The target was an MmcQ/YjbR family DNA-binding protein from Actinomycetota: MSTFEDVARLARALPETEETTSWGNLTWAVRSGGKAKPKGFVWERPLSKKDQAFLTAEGAEVPPNEVILGVRVDGLAEKEAVLAANPDFMFTTPHFNGYPAVLVRLDRVDEARLREVVTDAWLAVAPKKLADQFLAGETDS

The starting design was a 64-residue minibinder: MDKEELFKEALEEVAEYLRERDIRAARELIRIVDSFMRKRNYGRDRRLARYYRIFMRLKEVFIQ

The predicted pose of the binder on its target:
């Protein structure tokens, strides 16, 4: 079981990451350098009534808003694959159709898996040079 | 040549099979790619780790 405090700690450990708010929701974003705006990669994502109605109609549990993390993925094919791979904690709603992001239930992931989720999201939006430097610096012998 | 591109393309193909609901083809491709990656211990390569984890989990869901 994970929380947004865990998300904050894991996101803070990634290079060039800043915490901001958007419409009252915490967002963690990676700086792109120079004049470009930072790109959000994970964020607090409370469900709308429409989202909740969709989940209910599908026969799915509607999780509390306090455990729902928005997560960028690296393209629509990867989105389809990770949703299929992780049905126990990843989901989507029609709001996200055509957008490379998924929703994650924090109450169903441990810290090790959350670290993978947050890091992969960062890699999906980080500038290529920064991502390459990060990957090169993580040697595991 | 580029292993990262190879596995990205494999992932795209699995996604296409799943979208078409061709579960048999998806299972076969998942099994082949997982076996290939495991034989070469690609889970230890940080540039390939994301793809390794995705295929490992796809195998757990779709292959019995």
């Amino acid at each position: 079981m994970s929380t947004f405090e865990d998300v904050a700690r894991l996101a803070r450990a990634l290079p060039e990451t800043e915490e901001t708010t958007s419409w009252g929701n915490l967002t963690w974003a990676v700086r792109s350098g120079g004049k470009a705006k930072p790109k959000g990669f994970v964020w607090e994502r409370p469900l709308s009534k429409k989202d909740q109605a969709f989940l209910t109609a599908e026969g799915a549990e509607v999780p509390p808003n306090e455990v729902i993390l928005g997560v960028r993925v690296d393209g629509l094919a990867e989105k389809e694959a990770v949703l299929a791979a992780n049905p126990d904690f990843m989901f989507t709603t029609p709001h996200f159709n055509g957008y490379p992001a998924v929703l994650v239930r924090l109450d169903r992931v441990d810290e090790a898996r959350l670290r993978e989720v947050v890091t992969d999201a960062w890699l999906a939006v980080a500038p290529k040079k920064l991502a390459d430097q990060f990957l090169a610096g993580e040697t595991d012998s | 040549m580029d292993k990262e591109e190879l596995f990205k393309e494999a992932l795209e193909e699995v996604a296409e099979y799943l979208r078409e609901r061709d579960i048999r083809a998806a299972r076969e491709l998942i099994r082949i790619v997982d076996s290939f990656m495991r034989k070469r211990n690609y889970g230890r390569d940080r540039r390939l780790a994301r793809y390794y984890r995705i295929f490992m989990r796809l195998k757990e869901v779709f292959i019995q």

The site on the target combined a nonpolar patch (Ala77, Ala81, Val82, Ala84, Ala85) with acidic residues, including Asp74, Glu78, Glu116, Asp120 and Asp132. The binder faced it with helices 1 and 3 and the loop preceding helix 3. All structures and outcomes here were computed, not measured.

Trial 1 mutated binder arginine 47 to methionine, arginine 50 to lysine and arginine 53 to alanine. Were these adopted, the prediction ran, the target would be held far more weakly. Salt bridges to target Asp132, Asp74, Glu116 and Asp120 disappeared, and a new one from binder Arg46 to Asp120 apparently could not compensate.

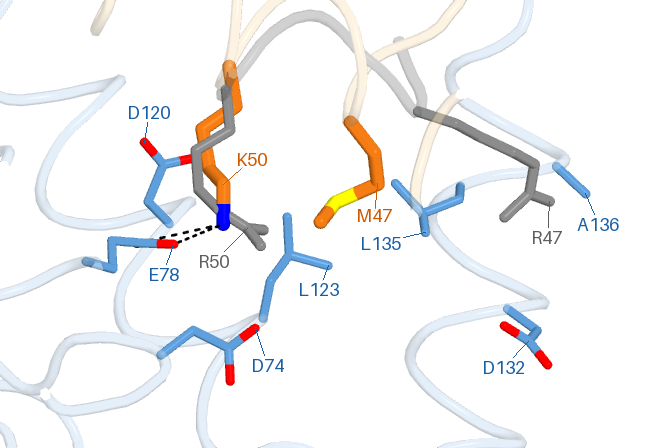
Arginine 50 to lysine and arginine 47 to methionine near target Glu78 and Asp132, with old side chains gray, new ones orange and target residues blue. These views use one predicted model apiece and draw its polar contacts as dashes; only those that persist from model to model count as bonds in the text.

Trial 2 changed arginine 46 to glutamine, arginine 53 to lysine and arginine 57 to methionine. The variant was annotated as sharply lowering predicted affinity. These arginines had paired with target Asp140, Glu116 and Asp120, but the variant could not be placed reliably, leaving its contacts unknown.

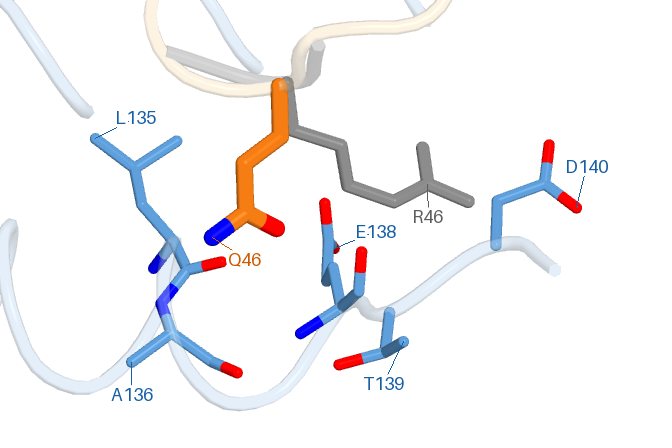
Arginine 46 to glutamine, laid onto the incumbent's pose, near target Glu138 and Asp140.

Trial 3 changed arginine 19 to tyrosine. One would have expected weaker binding than from the incumbent, still the starting design. Arginine had only grazed target Glu80 and tyrosine made no lasting contact, so the contacts explained little.

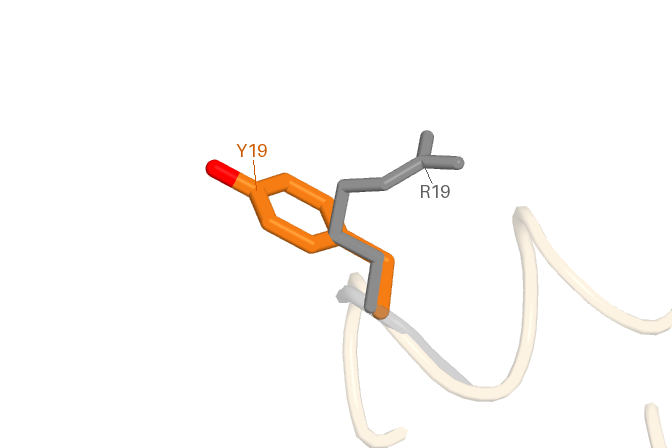
Arginine 19 to tyrosine, with no target residue close enough to draw.

Trial 4 changed arginine 50 to lysine alone. With this mutation the target was predicted to be held more tightly, and the variant became the incumbent. Lysine kept the salt bridges to target Asp74 and Glu78 and the packing against Glu78 and Asp120. Its smaller charged group may have fitted better among these acids. The loss in trial 1 therefore probably involved the other mutations.

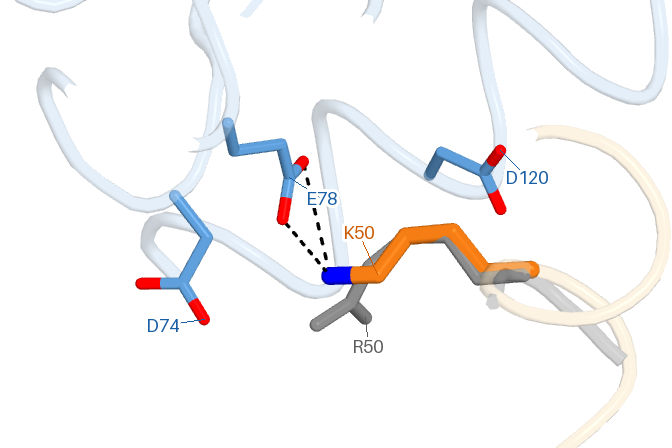
Arginine 50 to lysine among target Asp74, Glu78 and Asp120.

Trial 5, alanine 15 to arginine, was computed to be affinity-lowering. Arginine stayed against target Ala77 and added a salt bridge to Glu80, but binder Leu11 lost target Ala77 and Ala81, and binder Val61 lost target Pro87. The long side chain perhaps gained its charge pair at the expense of nonpolar packing.

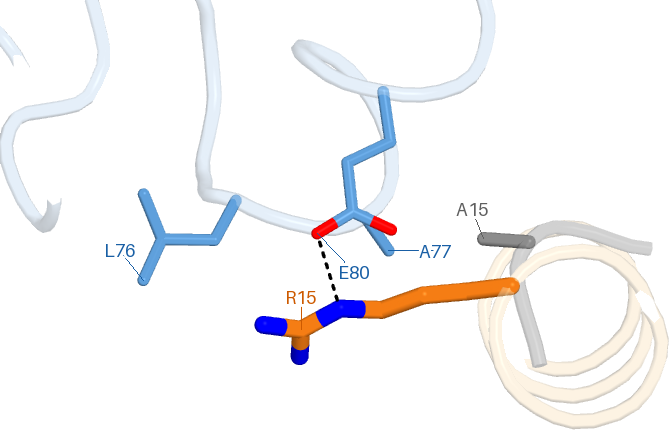
Alanine 15 to arginine beside target Ala77 and Glu80.

Trial 6 changed leucine 11 to tyrosine, and the variant was expected to bind far more weakly than the incumbent. Tyrosine touched the same target residues, Ala77, Glu78 and Ala81, while binder Ala15 shifted from target Ala77 to Glu80. The larger ring may have unsettled helix 1, although the contacts hardly explained so large a loss.

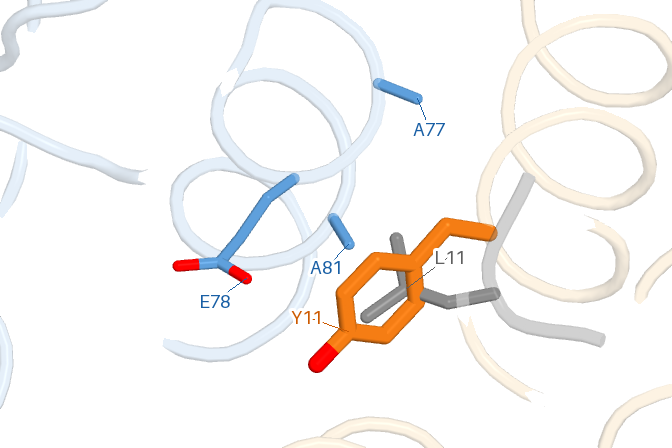
Leucine 11 to tyrosine against target Ala77, Glu78 and Ala81.

Trial 7 changed leucine 11 to serine, arginine 46 to tyrosine and arginine 47 to isoleucine. Had these been adopted, the modelled hold on the target would have been far weaker. No dependable binding arrangement emerged. Removing a nonpolar contact along with the charges facing target Asp140 and Asp132 was plausibly too much.

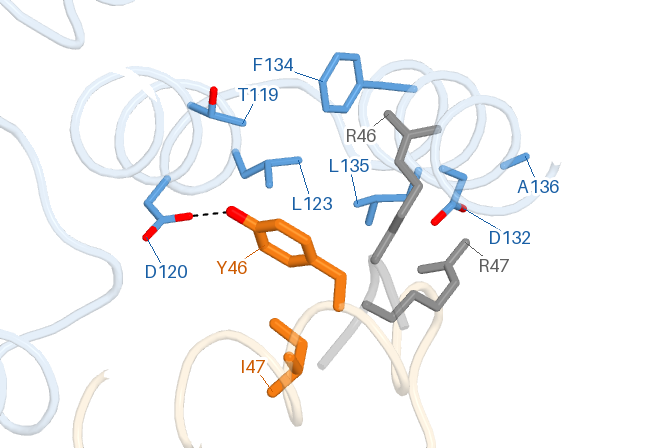
Arginine 46 to tyrosine and arginine 47 to isoleucine near target Asp132 and Leu135.

Trial 8 combined arginine 19 to valine, arginine 46 to methionine and phenylalanine 62 to tyrosine, and was annotated as lowering predicted affinity. Valine rested on target Glu80, methionine gave up the salt bridge to target Asp140 and lay against Glu138 and Thr139, and tyrosine stayed on target Ala84. No single mutation could be blamed.

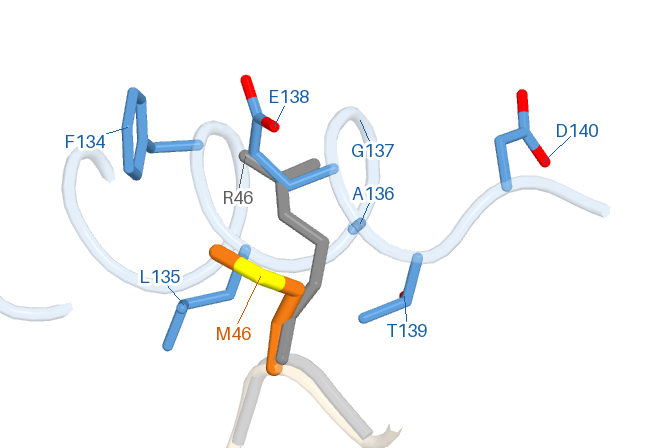
Arginine 46 to methionine near target Glu138, Thr139 and Asp140.

Trial 9 changed glutamate 9 to arginine, asparagine 41 to glycine and arginine 57 to glycine. One would have expected binding about as tight as that of the incumbent, which stayed. Only position 57 touched the target. Glycine there lost a salt bridge to target Glu116 but also removed a like charge beside target Arg113, effects that may have cancelled.

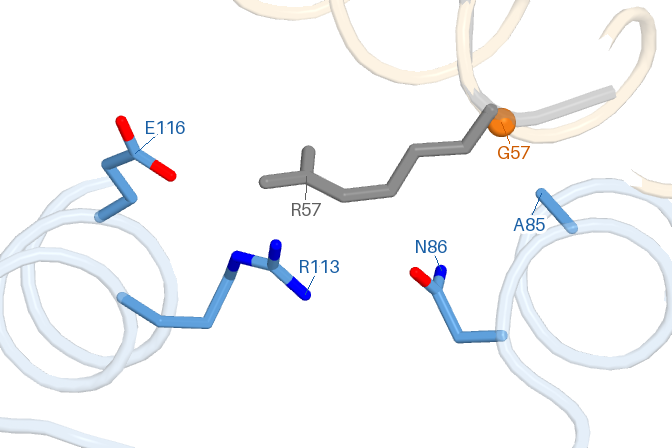
Arginine 57 to glycine near target Ala85, Arg113 and Glu116.

Trial 10 changed leucine 11 to tryptophan, arginine 19 to lysine and arginine 46 to phenylalanine. With these, the target was predicted to be held far more weakly. Tryptophan kept target Ala81 but lost Ala77 and Glu78, lysine made no steady contact, and phenylalanine could not pair with target Asp140. Together with trial 6, this suggested that large rings suited position 11 poorly.

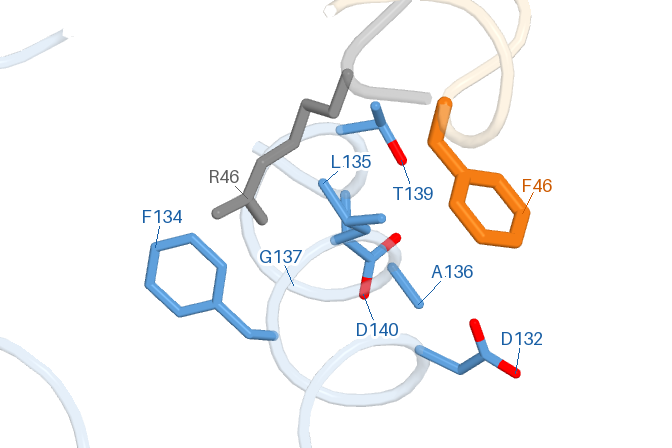
Arginine 46 to phenylalanine near target Leu135, Ala136 and Thr139.

Trial 11, arginine 46 to alanine, was computed to be roughly affinity-preserving and was not carried forward. Alanine touched target Glu138, giving up the salt bridge to Asp140 and a hydrogen bond to the Phe134 backbone. Those bonds seemed dispensable, so earlier losses involving position 46 probably arose from the accompanying mutations or the particular replacements.

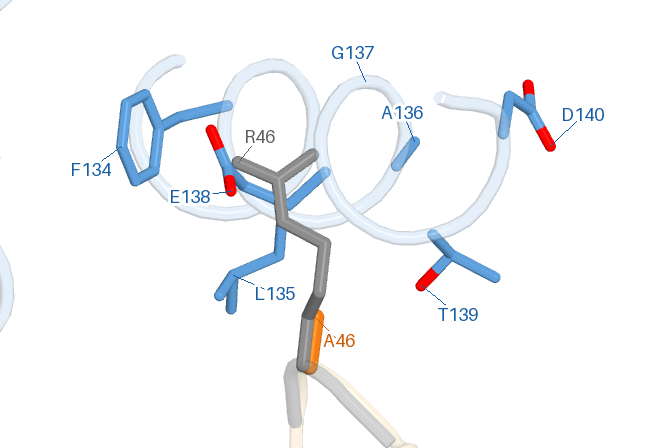
Arginine 46 to alanine near target Phe134, Glu138 and Asp140.

Trial 12 changed arginine 47 to glutamate, arginine 53 to methionine and isoleucine 54 to tyrosine. Far weaker binding than the incumbent's was expected, and the variant's placement was uncertain. In the old arrangement, glutamate would have faced the like charge of target Asp132, methionine could not have paired with target Glu116 or Asp120, and tyrosine might have crowded target Val82.

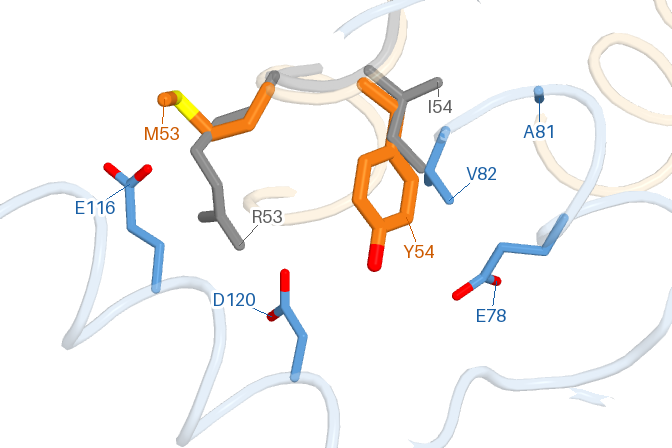
Isoleucine 54 to tyrosine and arginine 53 to methionine, laid onto the incumbent's pose, near target Val82, Glu116 and Asp120.

Trial 13 changed arginine 21 to glycine, arginine 38 to isoleucine and arginine 57 to glycine. Adopting them would have weakened the predicted hold. Positions 21 and 38 made no steady target contact, and position 57 behaved as in trial 9. Removing three positive charges together may have reduced attraction to this acidic site.

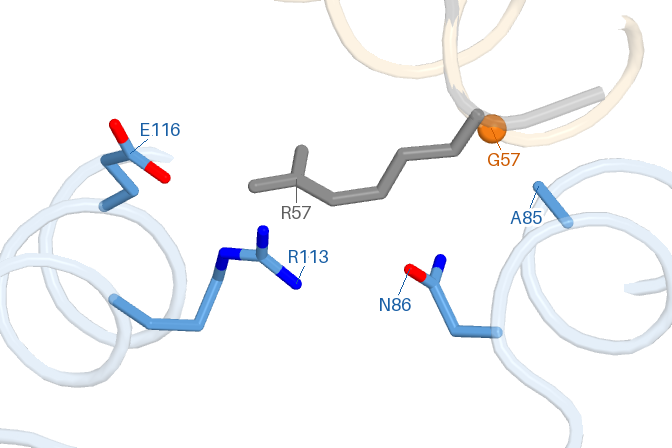
Arginine 57 to glycine beside target Ala85, Asn86, Arg113 and Glu116.

Trial 14 combined aspartate 2 to serine, leucine 29 to phenylalanine and isoleucine 30 to valine. It was annotated as enhancing predicted affinity and became the incumbent. None of these positions steadily touched the target before or after, yet the interface shifted. Binder Lys8 gained a salt bridge to target Asp74, and binder Ala15 and Leu18 reached target Glu80 and Ala84 respectively, while binder Leu11 and Val61 lost some packing. Changes within the binder may have repositioned helix 1, but no mutation was tested separately.

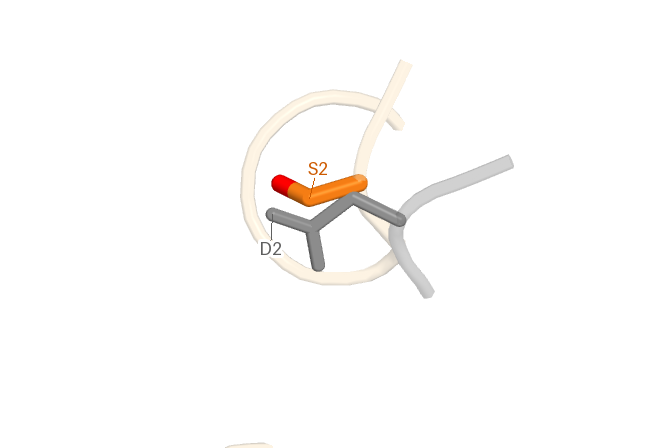
Aspartate 2 to serine, with no target residue within drawing range.

Trial 15 changed serine 35 to alanine, arginine 38 to isoleucine and lysine 59 to tyrosine. One would have expected it to bind about as tightly as the new incumbent, which was retained. Neither the old nor the new side chains engaged the target.

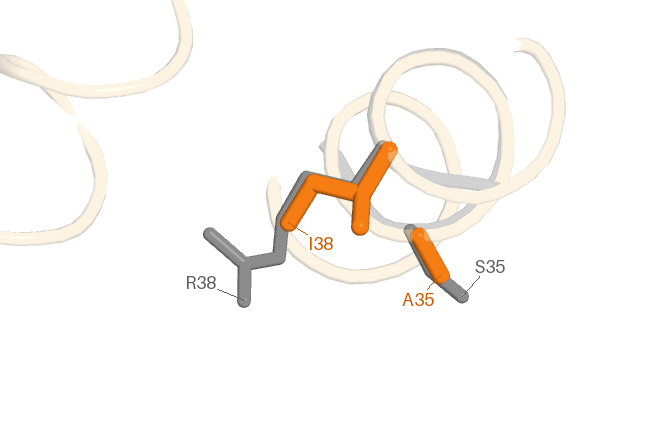
Serine 35 to alanine and arginine 38 to isoleucine, with no target residue nearby.

Trial 16 changed lysine 50 to asparagine. Were it adopted, the computed hold would be far weaker. The salt bridge to target Glu78 became a hydrogen bond, binder Lys8 lost target Asp74, and binder Arg47 lost its hydrogen bond to the backbone of target Asp132. A short, neutral side chain apparently served this acidic cluster poorly.

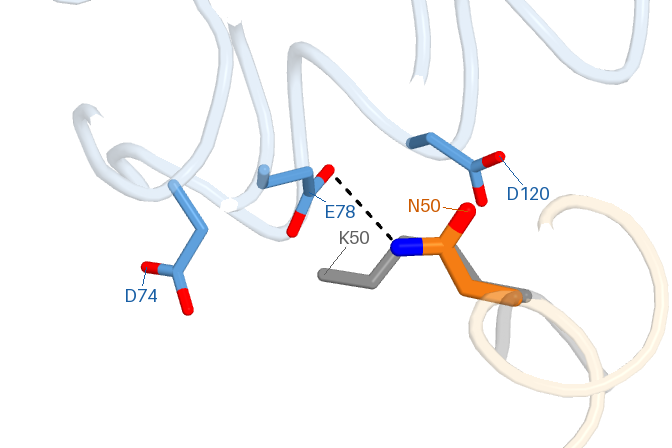
Lysine 50 to asparagine among target Asp74, Glu78 and Asp120.

Trial 17 combined leucine 11 to arginine, lysine 50 to arginine and valine 61 to isoleucine, and was predicted to be strongly affinity-lowering. No trustworthy complex was obtained. The variant reversed trial 4 and enlarged side chains that had rested on target Glu78 and Ala85, and any of these changes could have contributed.

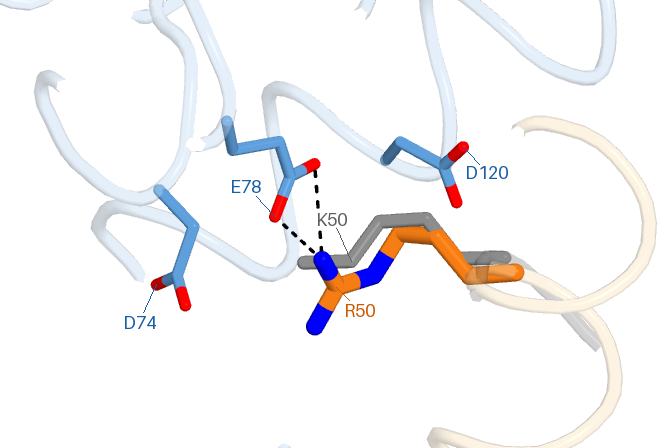
Lysine 50 to arginine near target Asp74, Glu78 and Asp120.

Trial 18 changed arginine 21 to glycine alone. The variant was expected to bind about as tightly as the incumbent and did not replace it. Neither residue held a target contact. Each mutation from trial 13 had now been tolerated in another setting, suggesting that their cost depended on the combination or the background.

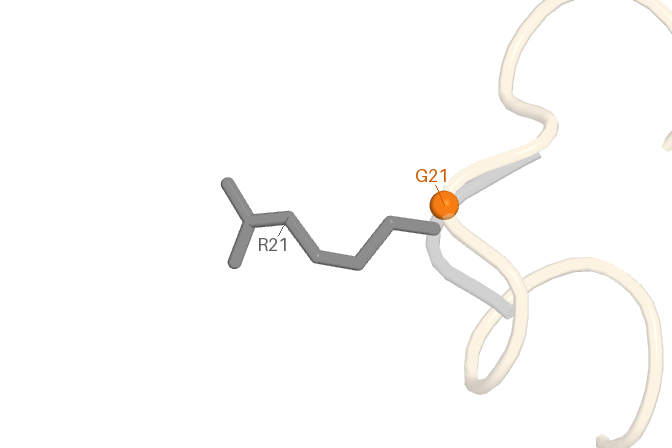
Arginine 21 to glycine, with no target residue close enough to show.

The best design came from trial 14, carried Ser2, Phe29, Val30 and Lys50, and was predicted to bind far better than the start, through a confidently modelled interface: MSKEELFKEALEEVAEYLRERDIRAAREFVRIVDSFMRKRNYGRDRRLAKYYRIFMRLKEVFIQ

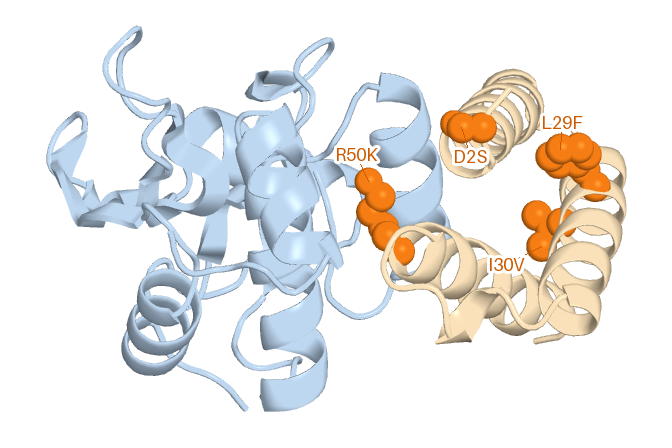
The final complex, with the target pale blue, the binder pale orange and side chains differing from the start as orange spheres.

Overall, the predictions favored positive charges facing the target's acids, beside aliphatic side chains covering its alanine-rich patch. The clearest preferences in the binder were lysine at position 50, against target Glu78 and Asp120, and leucine at 11 and alanine at 15, near target Glu78 and Ala77. Binder Arg47, paired with target Asp132, and binder Arg53, paired with target Glu116 and Asp120, also appeared important, though neither was mutated alone. Binder Leu18, Ile54, Leu58 and Val61 completed the nonpolar cover, whereas Arg46 and perhaps Arg57 were replaceable. The predictions disfavored large rings at 11, arginine at 15, tyrosine at 19, a short neutral residue at 50, and the removal of several positive charges at once.